# Minibinder substitutions against ribosomal protein uL13

The target is the bacterial large ribosomal subunit protein uL13.

Target sequence: MTDTYTIDATGKKIGRIATEAARVLMGKHTPSYAPNKAGTTRVSIENASQLSITEGKLRQKEYDRYSGYPGGRSTLRMEEVIEKKGHKEIVRHAVKGMLPKNRLQAPRLKRLTVTD

Starting minibinder: QSLEEEIREAERFARRRARRTVDDLFEEMGEDDSPEVRRTRAELAEIIAEDFLEVLLEELLEERRNQ

Structure prediction before any mutation:
């Protein structure tokens, strides 16, 4: 019997989604958590294409670029990275970044599914 | 440990994990190390770090309320 934890990414920020997913993959949501165990709960992140990527920050950065401020181009490249990699890959990498870099990282990531 | 110190620790943690995330992503993409790419990596890391920090601060404040 597989336990699956579902996270709806709609309207949520990437850091919130990734932090919640990482905690569940590690098993920290259960009293049986042990740091040397990979855990068994699967995490499914759905609607990744509907996540909120700091829209207000993107608008502010575009205004800065229009006014000649040096940081403005980075806002457009953020969107280009999203188009090139896709929302689900960025979310997956954010979850990976929140997991400890140890031998359990790979097995934990195998229990992660991200869909648009 | 003071609240200010805990906030600064959370900021450092959030930035470190965000930078790790971005570095892994761009390494996988094979992007060069041009000044434009470095700028984009820094801005993306900042955006992600702010998101991580928001969660960490909520957790910190909730812990203090429950004590």
């Amino acid at each position: 019997m597989t336990d699956t934890y579902t996270i709806d990414a709609t309207g949520k920020k990437i850091g919130r989604i990734a932090t919640e997913a990482a905690r569940v993959l590690m098993g920290k949501h259960t009293p049986s958590y042990a740091p040397n165990k990979a855990g068994t709960t699967r995490v499914s992140i759905e609607n990744a294409s509907q996540l909120s990527i700091t829209e207000g920050k993107l608008r502010q950065k575009e205004y800065d670029r229009y006014s000649g401020y040096p940081g403005g181009r980075s806002t457009l490249r953020m969107e280009e990275v999203i188009e090139k990699k896709g929302h689900k890959e960025i979310v997956r990498h954010a979850v990976k970044g929140m997991l400890p870099k140890n031998r359990l990282q790979a097995p934990r990531l195998k229990r992660l599914t991200v869909t648009d | 440990q003071s609240l200010e110190e805990e906030i600064r620790e959370a900021e450092r943690f959030a930035r470190r994990r965000a930078r790790r995330t971005v570095d892994d992503l761009f390494e996988e993409m094979g992007e060069d190390d041009s000044p434009e790419v470095r700028r984009t990596r820094a801005e993306l890391a900042e955006i992600i770090a702010e998101d991580f920090l928001e969660v960490l601060l909520e957790e910190l404040l909730e812990e203090r309320r429950n004590q």

All structures and outcomes here are computed predictions, and none has been checked by experiment.

## Variant 1: R39T, E54W

Binder Arg39 has no consistent target contact, while Glu54 forms salt bridges with target Lys13 and Arg16. Replacing them with threonine and tryptophan is predicted to be severely damaging. No reliable binding mode emerges, possibly because tryptophan cannot pair with the two positive charges. The starting design remains the parent sequence.

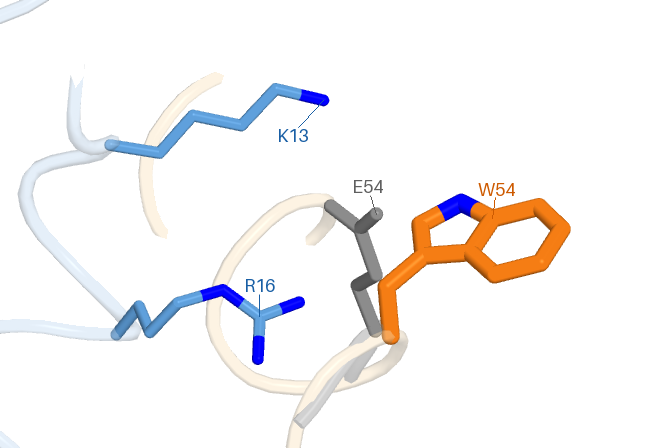
E54W near target Lys13 and Arg16, with the old side chain gray, the new one orange and target residues blue. These views use one predicted model apiece and draw its polar contacts as dashes; only those that persist from model to model count as bonds in the text.

## Variant 2: L25D, E54L

Binder Leu25 rests against target Val81, Lys85 and His93, and Glu54 pairs with target Lys13 and Arg16. These substitutions are predicted to be strongly damaging, leaving the binder's placement uncertain. A charge in a partly nonpolar site and the loss of salt bridges could both contribute.

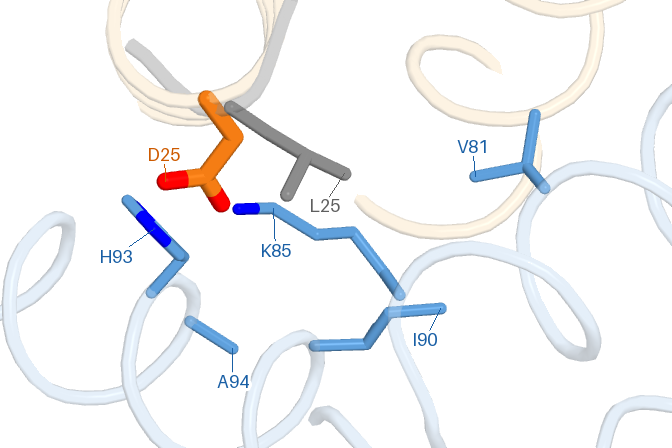
L25D beside target Val81, Lys85, Ile90 and His93.

## Variant 3: E28N, F52W

Binder Glu28 pairs with target Lys85 and hydrogen-bonds to His93, close to the like-charged Glu89. Binder Phe52 lies against target Gly15 and Met98. The variant is predicted to be highly damaging and yields no dependable complex. Asparagine gives up the salt bridge, and tryptophan may be too bulky for its site.

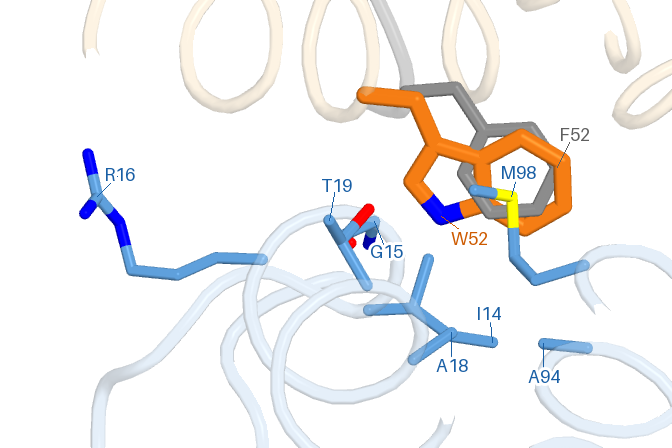
F52W among target Gly15, Thr19, Ala94 and Met98.

## Variant 4: R17E, F52L

Binder Arg17 hydrogen-bonds to the target backbone at Gly97 and Met98, while binder Phe52 touches target Gly15 and Met98. Changing both is predicted to be severely damaging. The docking is unresolved, but glutamate cannot donate hydrogen bonds to backbone carbonyls and may repel them.

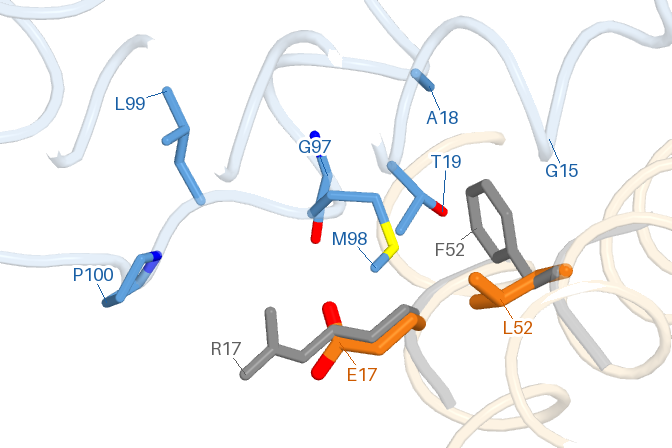
R17E and F52L near target Gly15, Gly97 and Met98.

## Variant 5: L25A, E58D

Two binder side chains shorten: Leu25, which contacts target Val81, Lys85 and His93, and Glu58, which pairs with target Arg16. The predicted effect is strongly damaging, with no credible pose. Alanine may leave a gap in the packing, and aspartate may fall short of the arginine.

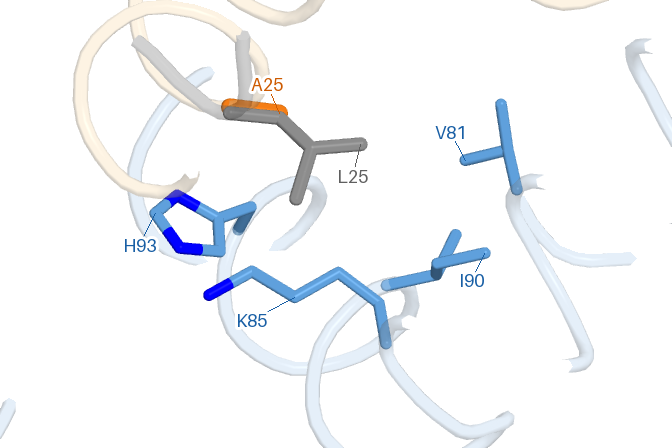
L25A beside target Val81, Lys85, Ile90 and His93.

## Variant 6: R20Q, E43Q, I47T, D51Q

Binder Arg20, Glu43, Ile47 and Asp51 touch target Lys101, Lys61, Lys57 and Lys13, respectively. Making all four neutral and polar is predicted to be highly damaging. The binder cannot be placed reliably, so the contacts do not identify a cause.

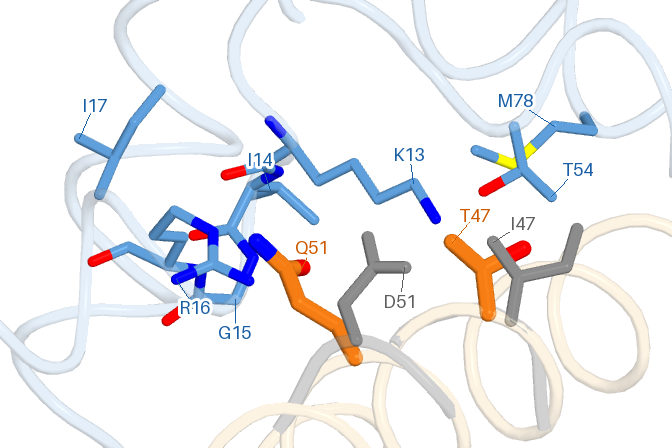
D51Q and I47T near target Lys13, Gly15, Thr54 and Met78.

## Variant 7: L44I, F52L

Binder Leu44 meets target Met78, and binder Phe52 meets target Gly15 and Met98. The substitutions are predicted to be tolerated, with no clear gain, so the parent sequence stays unchanged.

Both new residues keep the same partners, suggesting some latitude among hydrophobic side chains. Because F52L also appears in variant 4, R17E is the likelier source of the damage there.

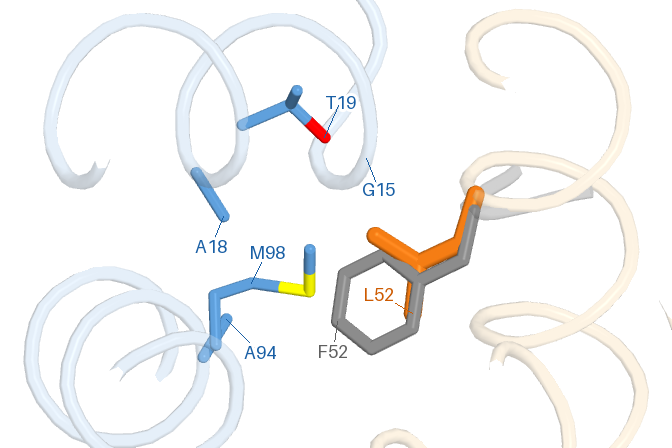
F52L among target Gly15, Ala94 and Met98.

## Variant 8: D24S, D51S

Binder Asp24 forms a salt bridge with target Lys96, and binder Asp51 leans on target Lys13. Serine at both positions is predicted to be strongly advantageous, and this variant becomes the parent sequence.

Ser24 hydrogen-bonds to target His93, and Ser51 to the backbone of target Gly15. Small hydroxyl groups probably fit close to the target at a lower desolvation cost than carboxylates, though their separate contributions are unknown.

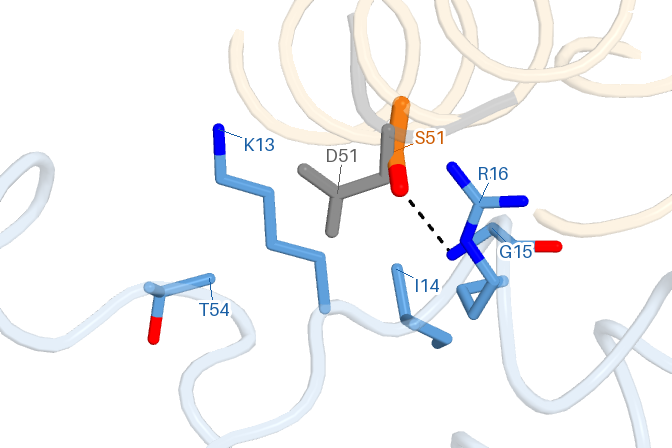
D51S beside target Lys13, Gly15 and Thr54.

## Variant 9: V55A, E59D

Binder Val55 sits against target Arg16 and Thr19, while binder Glu59 only grazes Thr19. This pair is predicted to be advantageous and is carried forward.

Ala55 still touches target Arg16 and adds a hydrogen bond to it through the binder backbone, while Asp59 gains a salt bridge to the same arginine. Binder Phe52 also reaches target Ala94. The shorter side chains may let the helix settle closer.

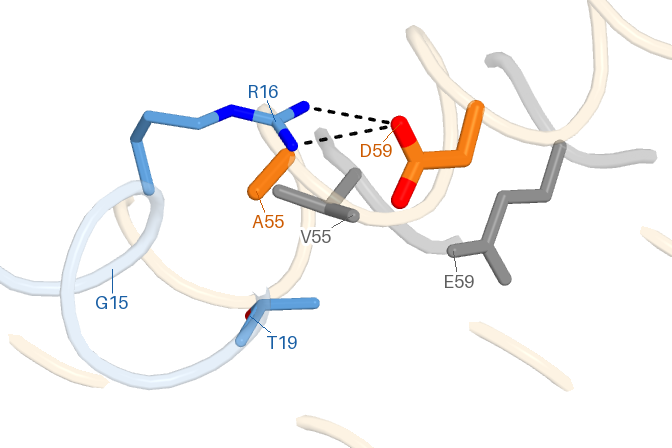
V55A and E59D near target Gly15, Arg16 and Thr19.

## Variant 10: R17A, T40I, L44I, I47F

In the parent sequence, Arg17 contacts target Gly97 and Met98, Thr40 contacts target Leu76, and each hydrogen-bonds to the target backbone. Binder Leu44 and Ile47 touch target Met78 and Leu58, respectively. Together the substitutions are predicted to be advantageous, and all four enter the parent sequence.

The pose shifts. Phe47 lies against target Ile53, Ser74 and Met78, Ile44 against target Arg77, Met78 and Val81, and Ile40 against target Arg77. Ala17 still touches target Met98, while binder Arg20 gains a hydrogen bond to the target's Gly97 backbone. Broader hydrophobic packing plausibly outweighs the lost hydrogen bonds, but no single substitution can be credited.

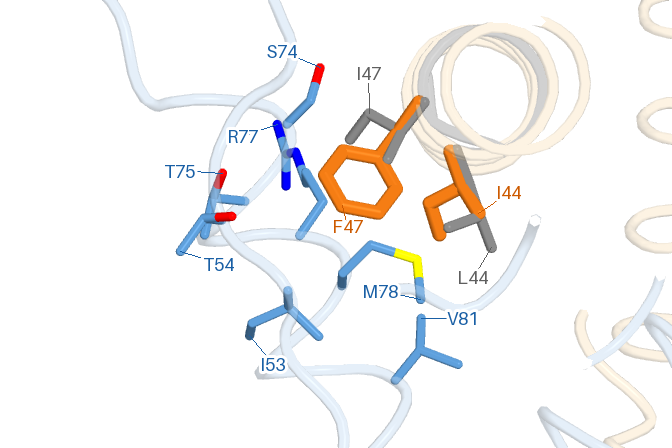
I47F and L44I among target Ile53, Ser74, Met78 and Val81.

## Variant 11: I40L, E43Y

Binder Ile40 touches target Arg77, and binder Glu43 forms salt bridges with target Arg73 and Arg77. The variant is predicted to be tolerated but essentially neutral, and is not kept.

Leu40 contacts target Leu76 and Arg77. Tyr43 hydrogen-bonds to target Glu55 and rests against its neighbors Arg59 and Tyr63, while binder Glu50 gains a salt bridge to that arginine. These gains may offset the lost charge pairs.

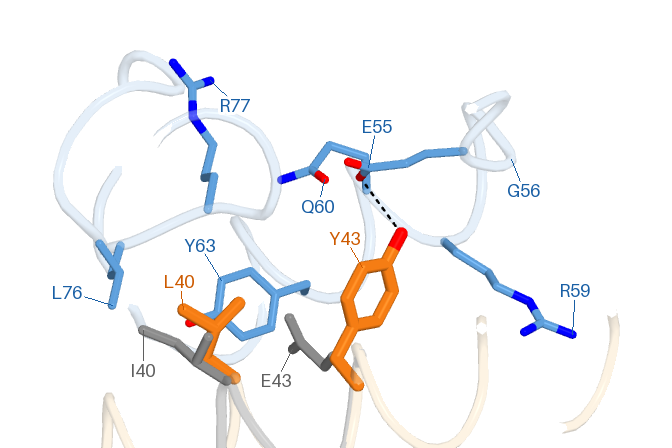
E43Y and I40L near target Glu55, Arg59, Tyr63 and Arg77.

## Variant 12: E28D, I44V, L56V, E58M

Binder Glu28 engages target Lys85 and His93, and Ile44 covers target Arg77, Met78 and Val81. Binder Leu56 brushes target Thr19 and Met98, and Glu58 pairs with target Arg16. The combination is predicted to be severely damaging.

The binder docks differently: Asp28 and Val56 lack steady partners, Val44 only skims the target around Gly15, and Met58 lands on target Pro35 and Asn36. Losing salt bridges on both helices, along with some packing, may undo the earlier arrangement.

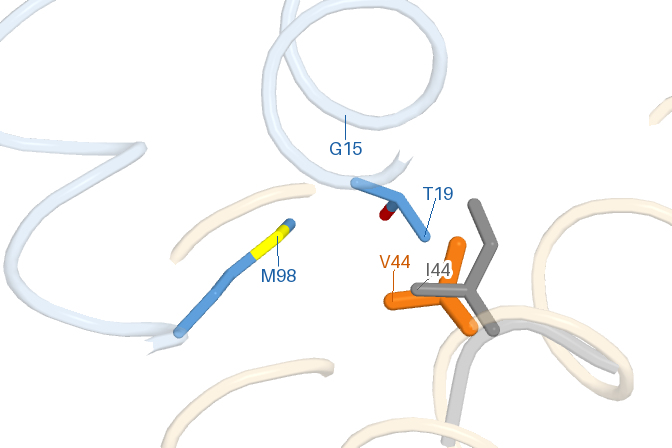
I44V with target Gly15, Thr19 and Met98.

## Variant 13: I40Y, S51W

Aromatic residues replace binder Ile40, which touches target Arg77, and Ser51, which hydrogen-bonds to the target's Gly15 backbone. The change is predicted to be damaging.

Tyr40 contacts target Arg77 and Val81, Trp51 contacts target Lys13, Ile14 and Ile53, and both hydrogen-bond to the target backbone. These additions do not explain the decline. It may reflect the lost serine bond, or binder Phe47 losing touch with target Ile53.

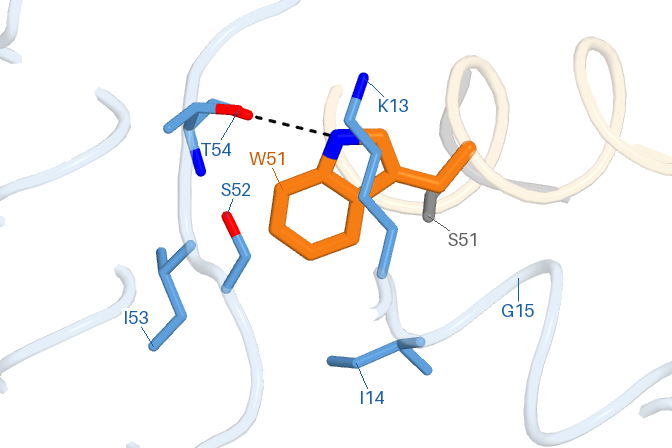
S51W among target Lys13, Ile14, Ile53 and Thr54.

## Variant 14: S24D, E43D, A55Y, E58Y

Binder Ser24 hydrogen-bonds to target His93, Glu43 pairs with target Arg73 and Arg77, and binder Ala55 and Glu58 both engage target Arg16. These substitutions are predicted to be strongly damaging, and no trustworthy complex results. Two tyrosines may crowd Arg16 while removing a salt bridge, although either aspartate could also contribute.

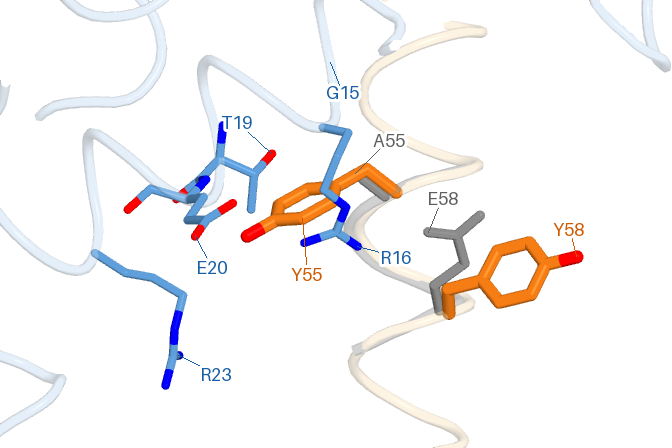
A55Y and E58Y near target Arg16, Thr19 and Arg23.

## Variant 15: R20E, T21I, E28L, F52R

Binder Arg20 contacts target Gly97 and Lys101, Thr21 touches target His93 and Ala94, and Glu28 engages target Lys85 and His93. Binder Phe52 covers target Gly15, Ala94 and Met98. Replacing all four is predicted to be highly damaging, leaving the pose undetermined. Likely costs include a positive charge on a nonpolar patch and the loss of polar bonds from binder positions 20 and 28.

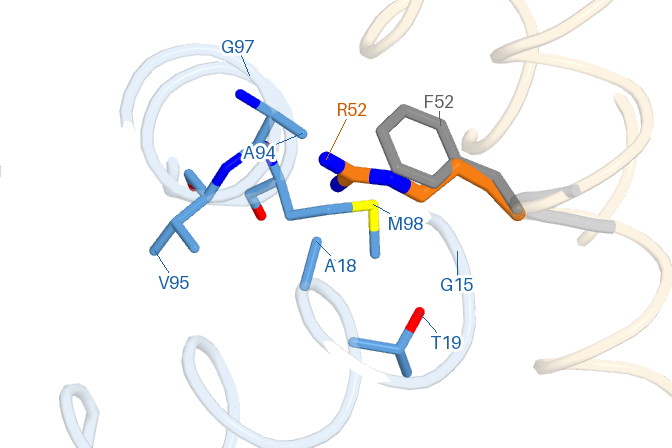
F52R among target Gly15, Ala94 and Met98.

## Variant 16: E43R, I44P, F47W, E63F

Binder Glu43 pairs with target Arg73 and Arg77, binder Ile44 and Phe47 share the patch around target Met78, and binder Glu63 has no regular partner. This variant is predicted to be damaging.

Trp47 spreads over a target surface including Ile14, Ile53, Arg59 and Met78, but Pro44 retains only target Val81. Arg43 rests on target Tyr63 and Arg77 without salt bridges, and Phe63 finds no lasting contact. Proline may distort the helix, and the charge reversal probably adds a penalty.

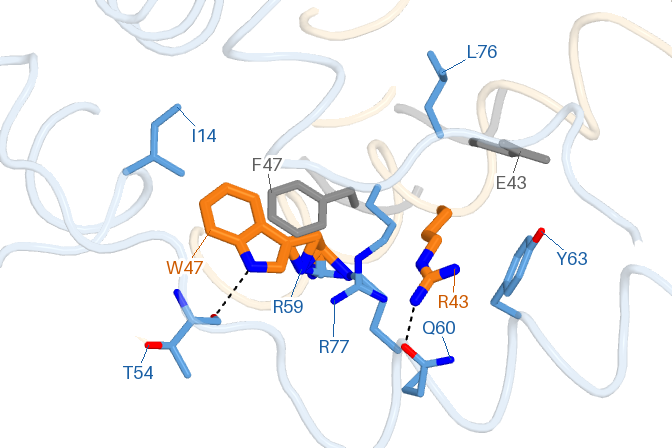
F47W and E43R near target Ile14, Thr54, Tyr63 and Arg77.

## The resulting design

Variant 10 is the best overall and is predicted to be far better than the start. It carries R17A, D24S, T40I, L44I, I47F, D51S, V55A and E59D.

Final sequence: QSLEEEIREAERFARRAARRTVDSLFEEMGEDDSPEVRRIRAEIAEFIAESFLEALLEDLLEERRNQ

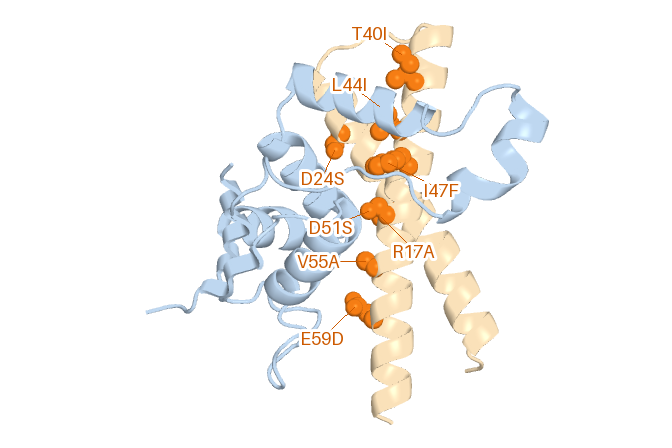
The final complex, with the target pale blue, the binder pale orange and side chains that differ from the start as orange spheres.

## What this target wants

The predictions favor a hydrophobic center with acidic flanks, although grouped substitutions make each position's preference an inference. Binder Ile44 and Phe47 cover the patch around target Met78, Leu25 meets target Ile90 and His93, and position 52 suits phenylalanine or leucine against target Gly15 and Met98.

Acidic binder residues at 54, 58 and 59 complement target Lys13 and Arg16, while those at 28 and 31 complement target Lys85 and Lys84. Binder position 43 accepts glutamate or tyrosine. Small side chains are favored at 24 and 51, where serine supplies hydrogen bonds, and at 55, where alanine sits against target Arg16.

The predictions disfavor variants that put charge at binder position 25 or 52, acids at 17 or 20, bulky aromatics at 51 or 55, or proline at 44, as well as those that replace Glu28, Glu54 or Glu58.